# Editing a nanobody against a HicB family protein

The nanobody in this design covers a varied surface of a bacterial HicB family protein. Strands offer exposed backbone and hydrophobic side chains, loops carry acidic residues, and a helical stretch adds a partly greasy flank.

The target's sequence: MKQSFTASVWQEEGLFVAQCLEVDIASQGETEEEALVNLKEAMELHFETPIATVLPEIKKFQAEVSVA

The starting nanobody: QVQLQESGGGLEQPGGSLRLSCATSGVNFISYTLGWYRQAPGKQRELVATFLGVGSTKYADFVEGRFTISRDNAKNTVYLQMNGLRPEDTAVYYCHARRFLGPGRPSEHYWGQGTQVTVSS

Structure prediction before any mutation:
């Protein structure tokens, strides 16, 4: 069964990090695409084992803020 | 509590082989990124090999295909197979675990005590 997940992607120490927002799993890559592919593999392995997981609902909202 | 303990270091001749082991506890191989670093006297600690994902890996350029990182999830153990050893590989080798805390927060880093590898010249 296919299911959608959300990833936060950023760089640390010259590598891309992709971290799932719904489950505490992260992976790295030399590119953003590689990090996401690696995250996908880690997620698929994680859910091969029967695990009771309550997935959060992800919502977007707007706020007025000062950013650099 | 994260614990990392290296073993398998020792004295070897050029061209020889060693297999380093890192016994881990308090980690799992999905939430933590595991790898090996080394530090020669008077030098900074440097990456040798690291997992990027479940099977994806990165090696430092100086490895030149001679070392292989692997893991056994059932034994909670990470390995570094070192072949074609050179005197320049002489260093303390450290097992390393890293956990990402999200953007804007520094990662957590965990280190073992290190195991000495000495390659005679």
């Amino acid at each position: 069964m296919k299911q959608s997940f959300t990833a936060s992607v950023w760089q640390e120490e010259g590598l891309f990090v992709a971290q799932c927002l719904e489950v505490d799993i992260a992976s790295q890559g030399e590119t953003e695409e590689e990090a996401l592919v690696n995250l996908k593999e880690a997620m698929e392995l994680h859910f091969e084992t029967p695990i009771a997981t309550v997935l959060p609902e992800i919502k977007k909202f707007q706020a007025e803020v000062s950013v650099a | 509590q994260v614990q990392l303990q290296e073993s398998g270091g020792g004295l070897e001749q050029p061209g020889g082989s060693l297999r380093l082991s890192c016994a881990t506890s308090g980690v799992n191989f999905i939430s933590y990124t595991l790898g090996w670093y080394r530090q020669a006297p008077g030098k900074q600690r440097e990456l040798v090999a690291t997992f990027l994902g479940v099977g994806s890996t990165k090696y430092a350029d100086f490895v030149e295909g001679r070392f292989t990182i692997s893991r056994d999830n059932a034994k909670n153990t990470v390995y570094l197979q070192m072949n074609g050893l050179r005197p320049e590989d002489t260093a303390v080798y450290y097992c390393h675990a890293r956990r990402f805390l999200g953007p804007g927060r520094p990662s957590e880093h965990y280190w073992g005590q290190g195991t000495q590898v000495t390659v005679s010249s």

Every structure and outcome here is computed, and none comes from a measurement. Residues are numbered sequentially along each chain, without an antibody scheme.

At the start, the binder's CDR1 loop lies by target Asp24, CDR2 spans target Gln28 and the helical flank, and CDR3 covers the strands around target Trp10. Each trial edits the best design so far, called the parent.

## Phe100→Leu and Arg105→Leu

Do Phe100→Leu and Arg105→Leu hurt binding? Yes, predicted binding suffers. In CDR3, Phe100 rests against target Trp10, Glu12, Val17 and Gln28, while Arg105 only grazes Glu12. The variant cannot be placed reliably. The lost ring is the likelier cause, though this trial cannot separate the edits.

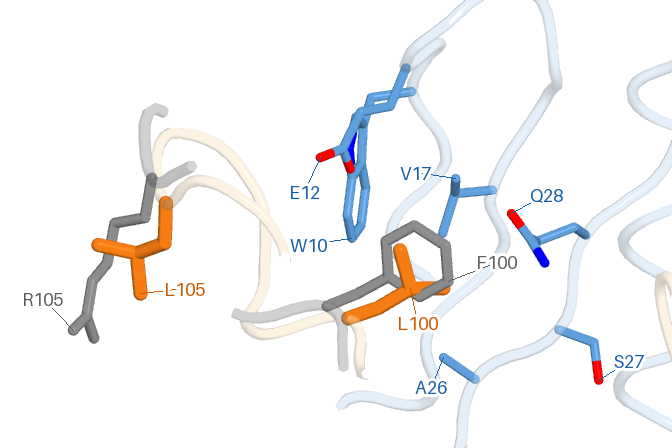
Phe100→Leu and Arg105→Leu near target Trp10, Glu12, Val17 and Gln28, with old side chains gray, new ones orange and target residues blue. Here and below, any dashes link polar atoms that lie close in one sampled model; a bond that most other predictions lack is treated as absent in the text.

## Ser31→Arg

Would Ser31→Arg hurt the binder's grip? No, binding is expected to hold steady, and the parent stays. Serine and arginine at this CDR1 position both hydrogen-bond to the backbone of target Asp24, and the added charge finds no salt bridge.

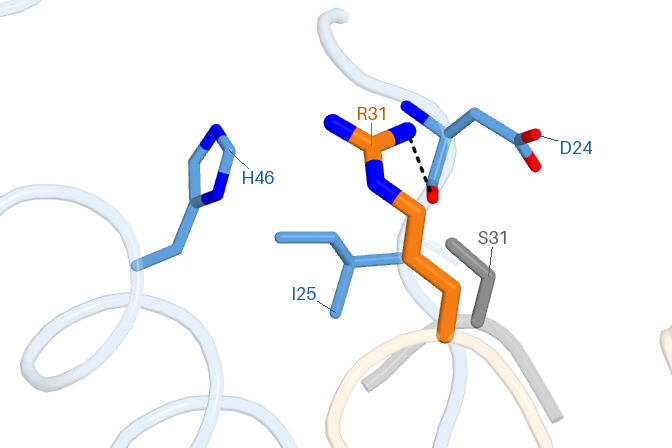
Ser31→Arg beside target Asp24, Ile25 and His46.

## Gly102→Asn and Pro103→Gln

How does a variant with Gly102→Asn and Pro103→Gln compare with the parent? It is predicted to bind more weakly. In the parent's CDR3, the Gly102 backbone hydrogen-bonds to target Gln19, and Pro103 lies against target Trp10. The variant has no dependable pose. Glycine and proline often shape turns, so replacing both may distort the loop.

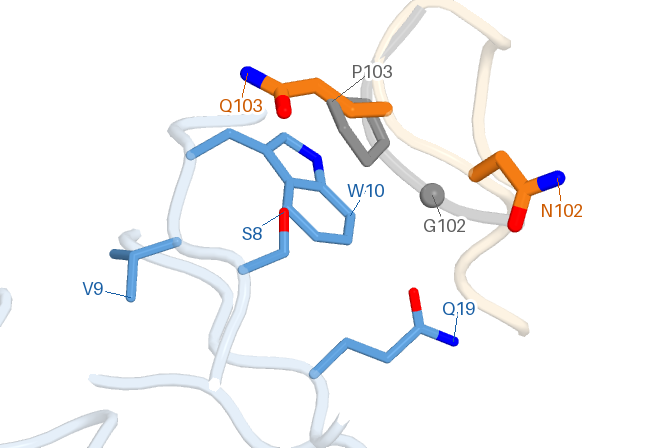
Gly102→Asn and Pro103→Gln near target Ser8, Trp10 and Gln19.

## Tyr32→Trp

Good or bad for binding: Tyr32→Trp? Good, by prediction, and the edit is carried forward. Neither ring holds a steady contact with the target. Nearby in CDR1, Ile30 trades target Ile25 for Ala42 and Leu45, and Ser31 gains a hydrogen bond to the backbone of target Ala26. The larger ring may act indirectly, by reseating its loop.

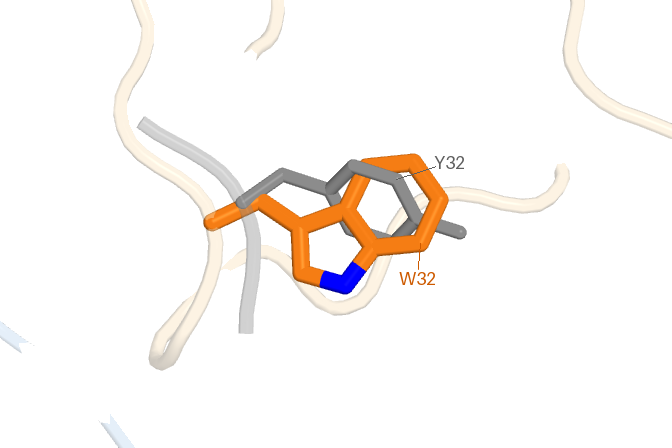
Tyr32→Trp, with no target residue close enough to be drawn.

## Ser107→Leu

Does Ser107→Leu leave binding unchanged? No, predicted binding goes down. Ser107 in CDR3 hydrogen-bonds to target Glu12 through both backbone and side chain. The variant's placement is uncertain, but leucine lacks the hydroxyl and probably makes a poor neighbor for a carboxylate.

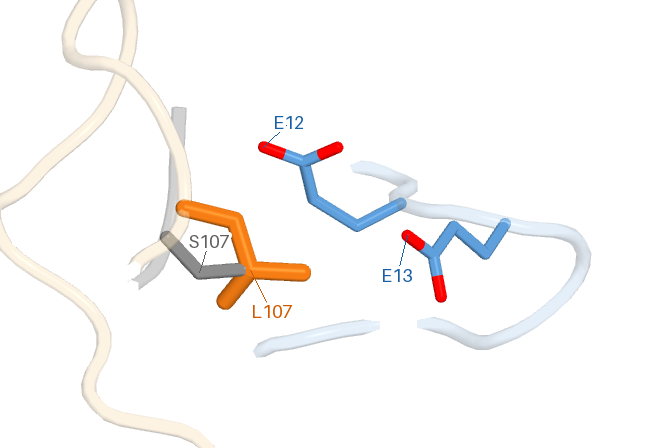
Ser107→Leu beside target Glu12 and Glu13.

## Gly102→Tyr

How would binding shift with Gly102→Tyr? It is expected to weaken. The backbone hydrogen bond to target Gln19 disappears, as does the one from binder Phe100, and the new ring only brushes target Trp10. A salt bridge gained between binder Lys58 and target Glu30 apparently cannot compensate. Glycine may allow a loop shape that larger residues resist.

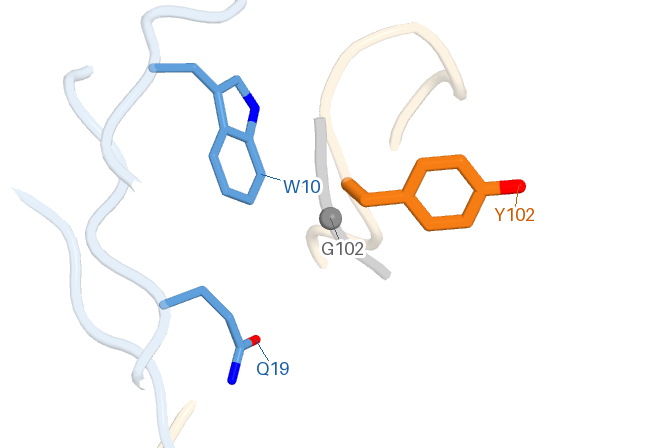
Gly102→Tyr near target Trp10 and Gln19.

## Pro103→Leu

Does Pro103→Leu hurt binding? Yes, the prediction is weaker binding. Proline sits against target Trp10, whereas the leucine variant finds no convincing pose. Leucine is also hydrophobic, which suggests that proline's compact ring or its restraint on the backbone is what matters.

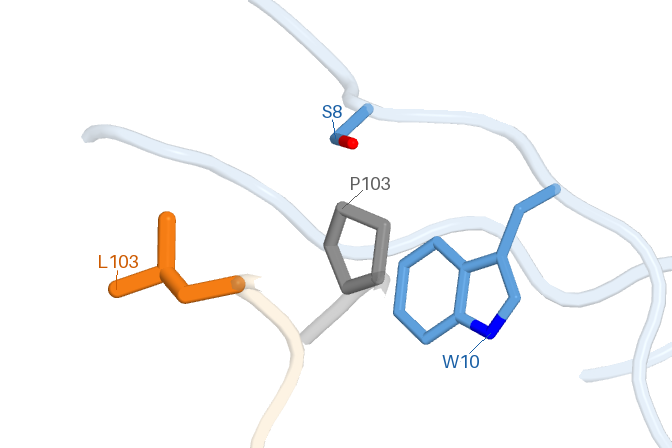
Pro103→Leu, laid onto the parent's pose, near target Ser8 and Trp10.

## Ser107→Asp

Would Ser107→Asp loosen the binder's grip? No, modelled binding holds about steady, and the parent is retained. Serine's hydrogen bonds to target Glu12 give way to a negative charge close to that same glutamate. This looks unfavorable, so the contacts do not explain the tolerance.

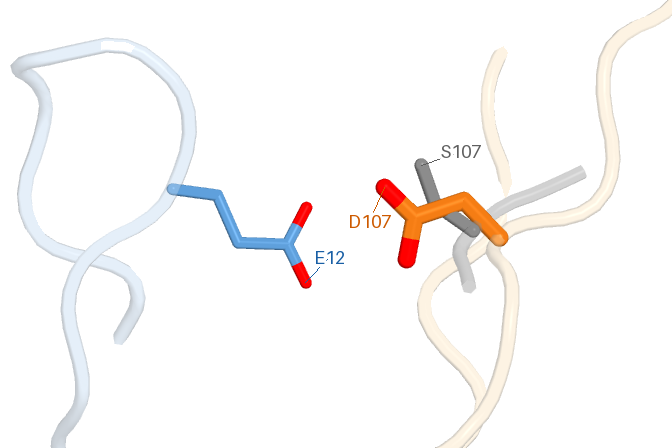
Ser107→Asp beside target Glu12.

## Ser107→His

How does the Ser107→His variant bind compared with the parent? More weakly, according to the prediction. No reliable pose shows what becomes of the hydrogen bonds to target Glu12. With leucine and histidine both costly and aspartate tolerated, this position seems to prefer a small polar residue.

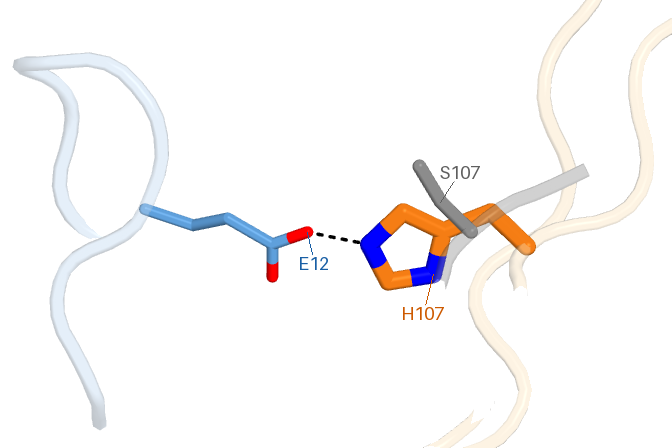
Ser107→His beside target Glu12.

## Phe100→Leu

Good or bad for binding: Phe100→Leu alone? Bad, as computed. The parent's ring touches target Trp10, Glu12, Val17, Ala26 and Gln28, and the variant cannot be positioned with confidence. This edit is costly even without Arg105→Leu, probably because leucine cannot cover the strands as a broad, flat ring does.

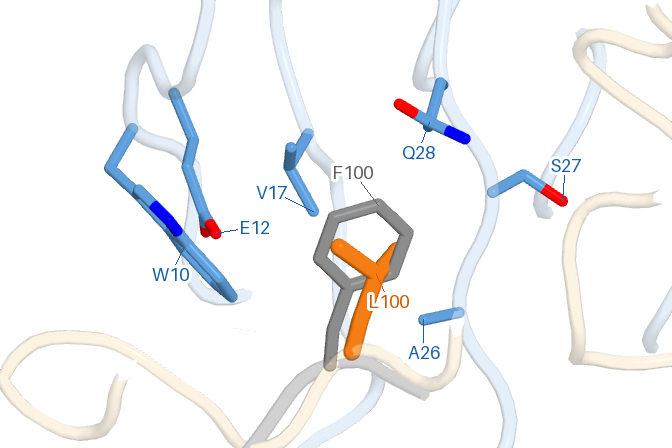
Phe100→Leu among target Trp10, Glu12, Val17, Ala26 and Gln28.

## Leu52→Thr and Pro103→Leu

Do Leu52→Thr and Pro103→Leu leave binding unchanged? No, predicted binding drops sharply. Leu52 in CDR2 leans on target Gln28 and pairs with it backbone to backbone, while Pro103 meets target Trp10. The variant's pose is unresolved. Pro103→Leu alone costs less, so the shorter, more polar threonine probably adds to the damage.

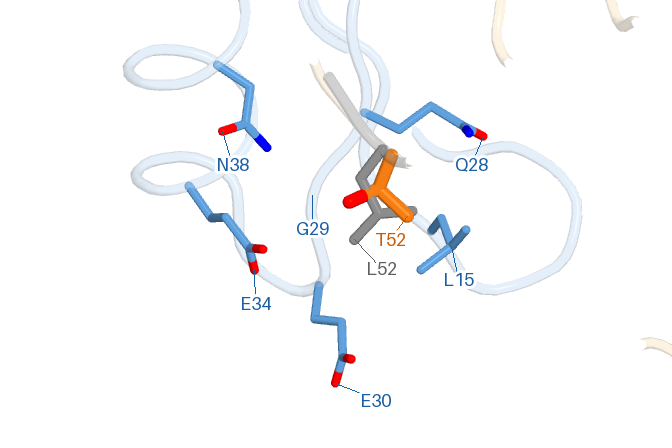
Leu52→Thr, laid onto the parent's pose, near target Leu15, Gln28 and Gly29.

## Ser31→Phe

How would binding shift if the binder took on Ser31→Phe? It is predicted to weaken. Serine hydrogen-bonds to the backbone of target Asp24 and Ala26. Phenylalanine instead presses against target Asp24, Ile25 and His46. Its ring has no hydroxyl to offer the backbone, and the added packing seems a poor exchange.

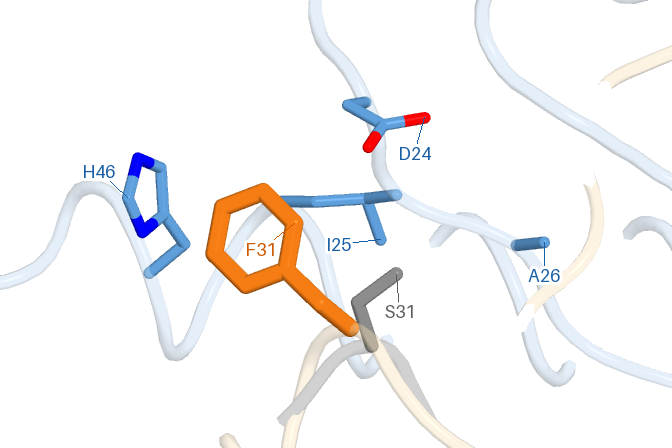
Ser31→Phe beside target Asp24, Ile25, Ala26 and His46.

## Ser31→Tyr and Phe51→Tyr

Do Ser31→Tyr and Phe51→Tyr hurt binding? Yes, computed binding is weaker. In the parent, Ser31 bonds to the target's backbone, while Phe51 in CDR2 scarcely reaches target Gln28. No trustworthy pose emerges for the variant. Trouble with a ring at position 31 would echo the phenylalanine result, but either edit could contribute.

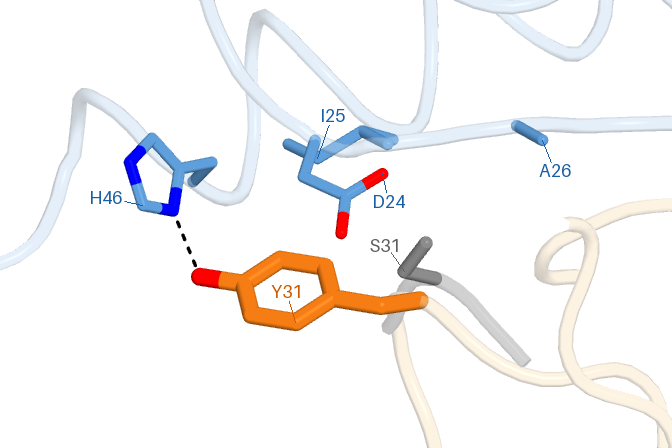
Ser31→Tyr beside target Asp24, Ile25, Ala26 and His46.

## Arg98→Lys and Pro106→Leu

Would Arg98→Lys with Pro106→Leu hurt the binder's grip? No, predicted binding stays about level, and neither CDR3 edit is kept. Arg98 forms salt bridges with target Glu12 and Glu13, whereas lysine hydrogen-bonds to target Gln28. Pro106 skims Glu12, and leucine makes no lasting contact. Those salt bridges may be worth less than they appear.

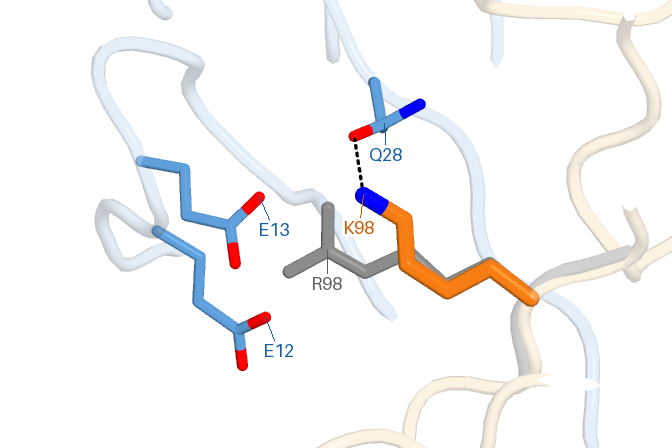
Arg98→Lys near target Glu12, Glu13 and Gln28.

## Ser31→Met and Arg98→His

How does a variant with Ser31→Met and Arg98→His compare with the parent? It is predicted to bind far more weakly. Methionine removes the hydroxyl that bonds to target Asp24 and Ala26, and histidine largely removes the charge facing target Glu12 and Glu13. Without a reliable pose or either edit alone, the loss cannot be apportioned.

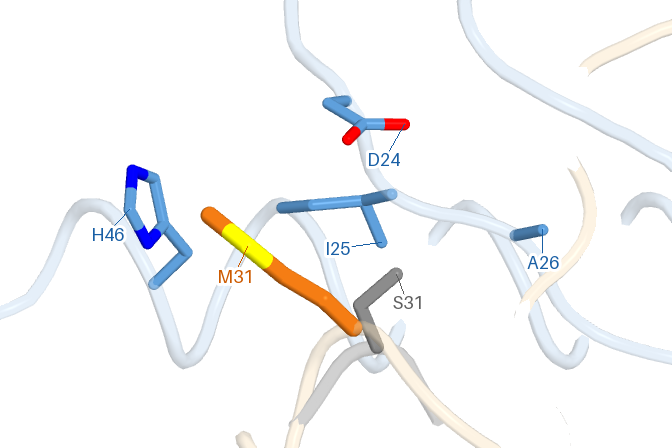
Ser31→Met beside target Asp24, Ile25, Ala26 and His46.

## Ser31→Gly

Good or bad for binding: Ser31→Gly? Good, in the prediction, and this variant becomes the parent. Serine's side-chain hydrogen bonds are replaced by a direct backbone-to-backbone bond with target Ala26, and binder Trp32 gains a hydrogen bond to target Asp24. Having no side chain probably lets CDR1 settle closer to the strand.

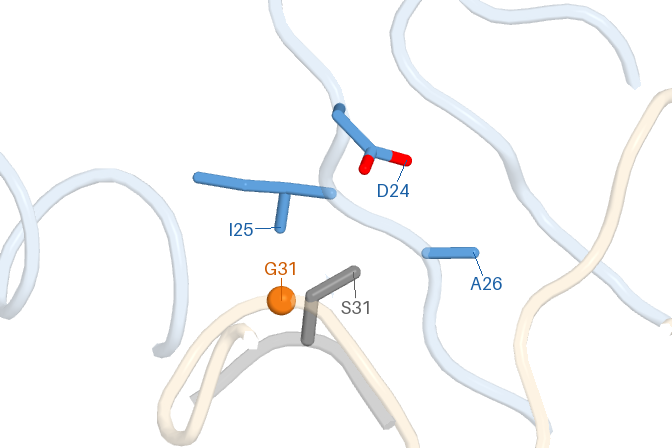
Ser31→Gly beside target Asp24, Ile25 and Ala26.

## Val54→Glu and Arg98→Leu

Do Val54→Glu and Arg98→Leu leave binding unchanged? No, predicted binding goes up, and both are carried forward. In CDR2, Val54 touches target Glu41, Ala42 and Leu45, while glutamate keeps only Leu45. Leu98 gives up arginine's salt bridges and just brushes target Glu13.

The gains lie elsewhere. Binder Gly31 moves its backbone bond from target Ala26 to Gln28, binder Thr33 meets Gln28, and binder Leu52 reaches target Leu15, although CDR1 loses hydrogen bonds to target Asp24. The binder may be reseating along the strands, but neither edit can be credited alone.

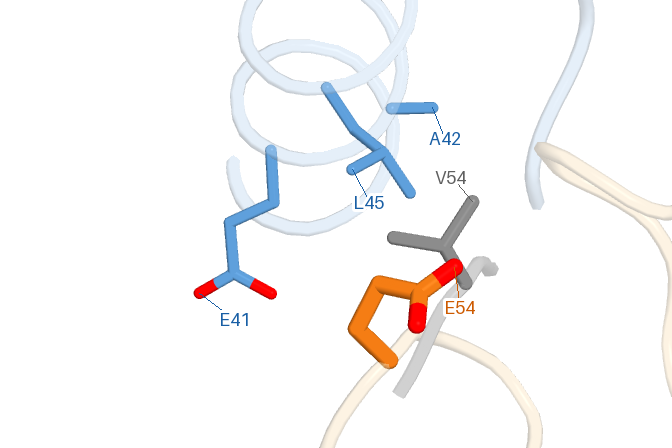
Val54→Glu near target Glu41, Ala42 and Leu45.

## Gly31→Ser

How would binding shift with Gly31→Ser? It is expected to weaken greatly. The glycine backbone now hydrogen-bonds to target Ser27 and Gln28, and restoring serine leaves no credible pose. In this parent's arrangement, even a small side chain may crowd the strand or restrict the backbone.

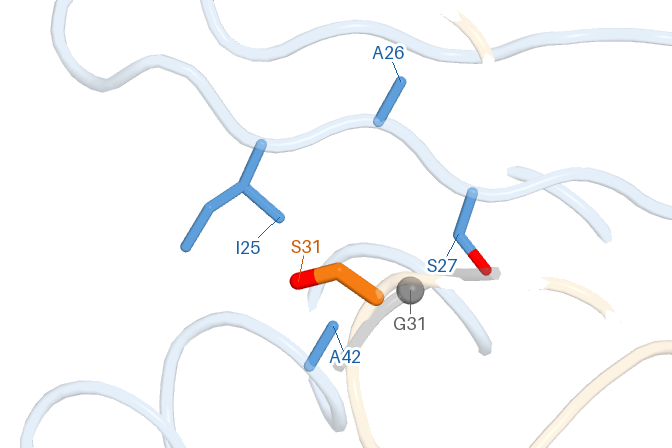
Gly31→Ser, laid onto the parent's pose, near target Ile25, Ala26, Ser27 and Ala42.

## Gly53→Pro

Does Gly53→Pro hurt binding? Yes, the predicted loss is large. Gly53 in CDR2 makes only glancing contact with target Ser27 and Asn38, and the variant's placement is unclear. Proline stiffens the backbone and removes its amide hydrogen, which may upset neighboring Leu52 and its bonds to the strand.

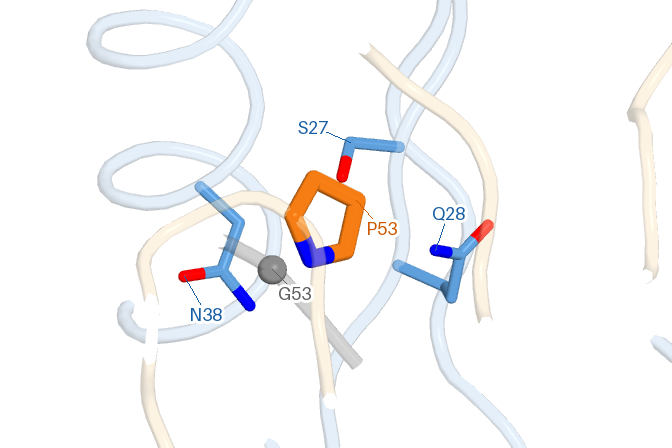
Gly53→Pro, laid onto the parent's pose, near target Ser27, Gln28 and Asn38.

## What this target wants from a binder

The best design carries Ser31→Gly, Tyr32→Trp, Val54→Glu and Arg98→Leu. It is predicted to bind far better than the start, with moderate confidence in the modelled interface.

Its sequence: QVQLQESGGGLEQPGGSLRLSCATSGVNFIGWTLGWYRQAPGKQRELVATFLGEGSTKYADFVEGRFTISRDNAKNTVYLQMNGLRPEDTAVYYCHALRFLGPGRPSEHYWGQGTQVTVSS

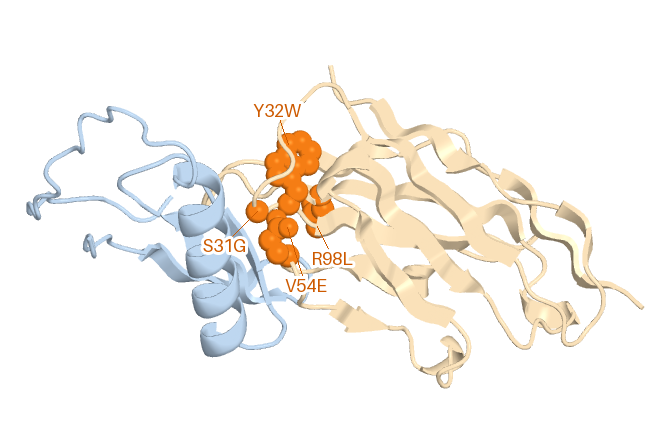
The final complex, with the target pale blue, the binder pale orange and side chains that differ from the start as orange spheres.

The predictions favor a binder that brings its backbone up to target Ser27 and Gln28, through Gly31 and Leu52, with a flexible Gly53 alongside and tryptophan at position 32. In CDR3 they favor aromatic Phe100 over target Leu15 and Val17, followed by Gly102 and Pro103, which set proline against target Trp10. Position 107 does best small and polar. On the helical flank, binder Ile30 covers target Ala42 and Leu45, and binder Ser56 hydrogen-bonds to target Glu34 and Asn38, though no trial varies either.

Salt bridges from position 98 appear dispensable, with Leu98 and Glu54 supported only as a pair. The predictions argue against aromatic bulk at position 31, proline at 53, leucine at 100, larger side chains at 107, and replacing the glycine and proline at 102 and 103.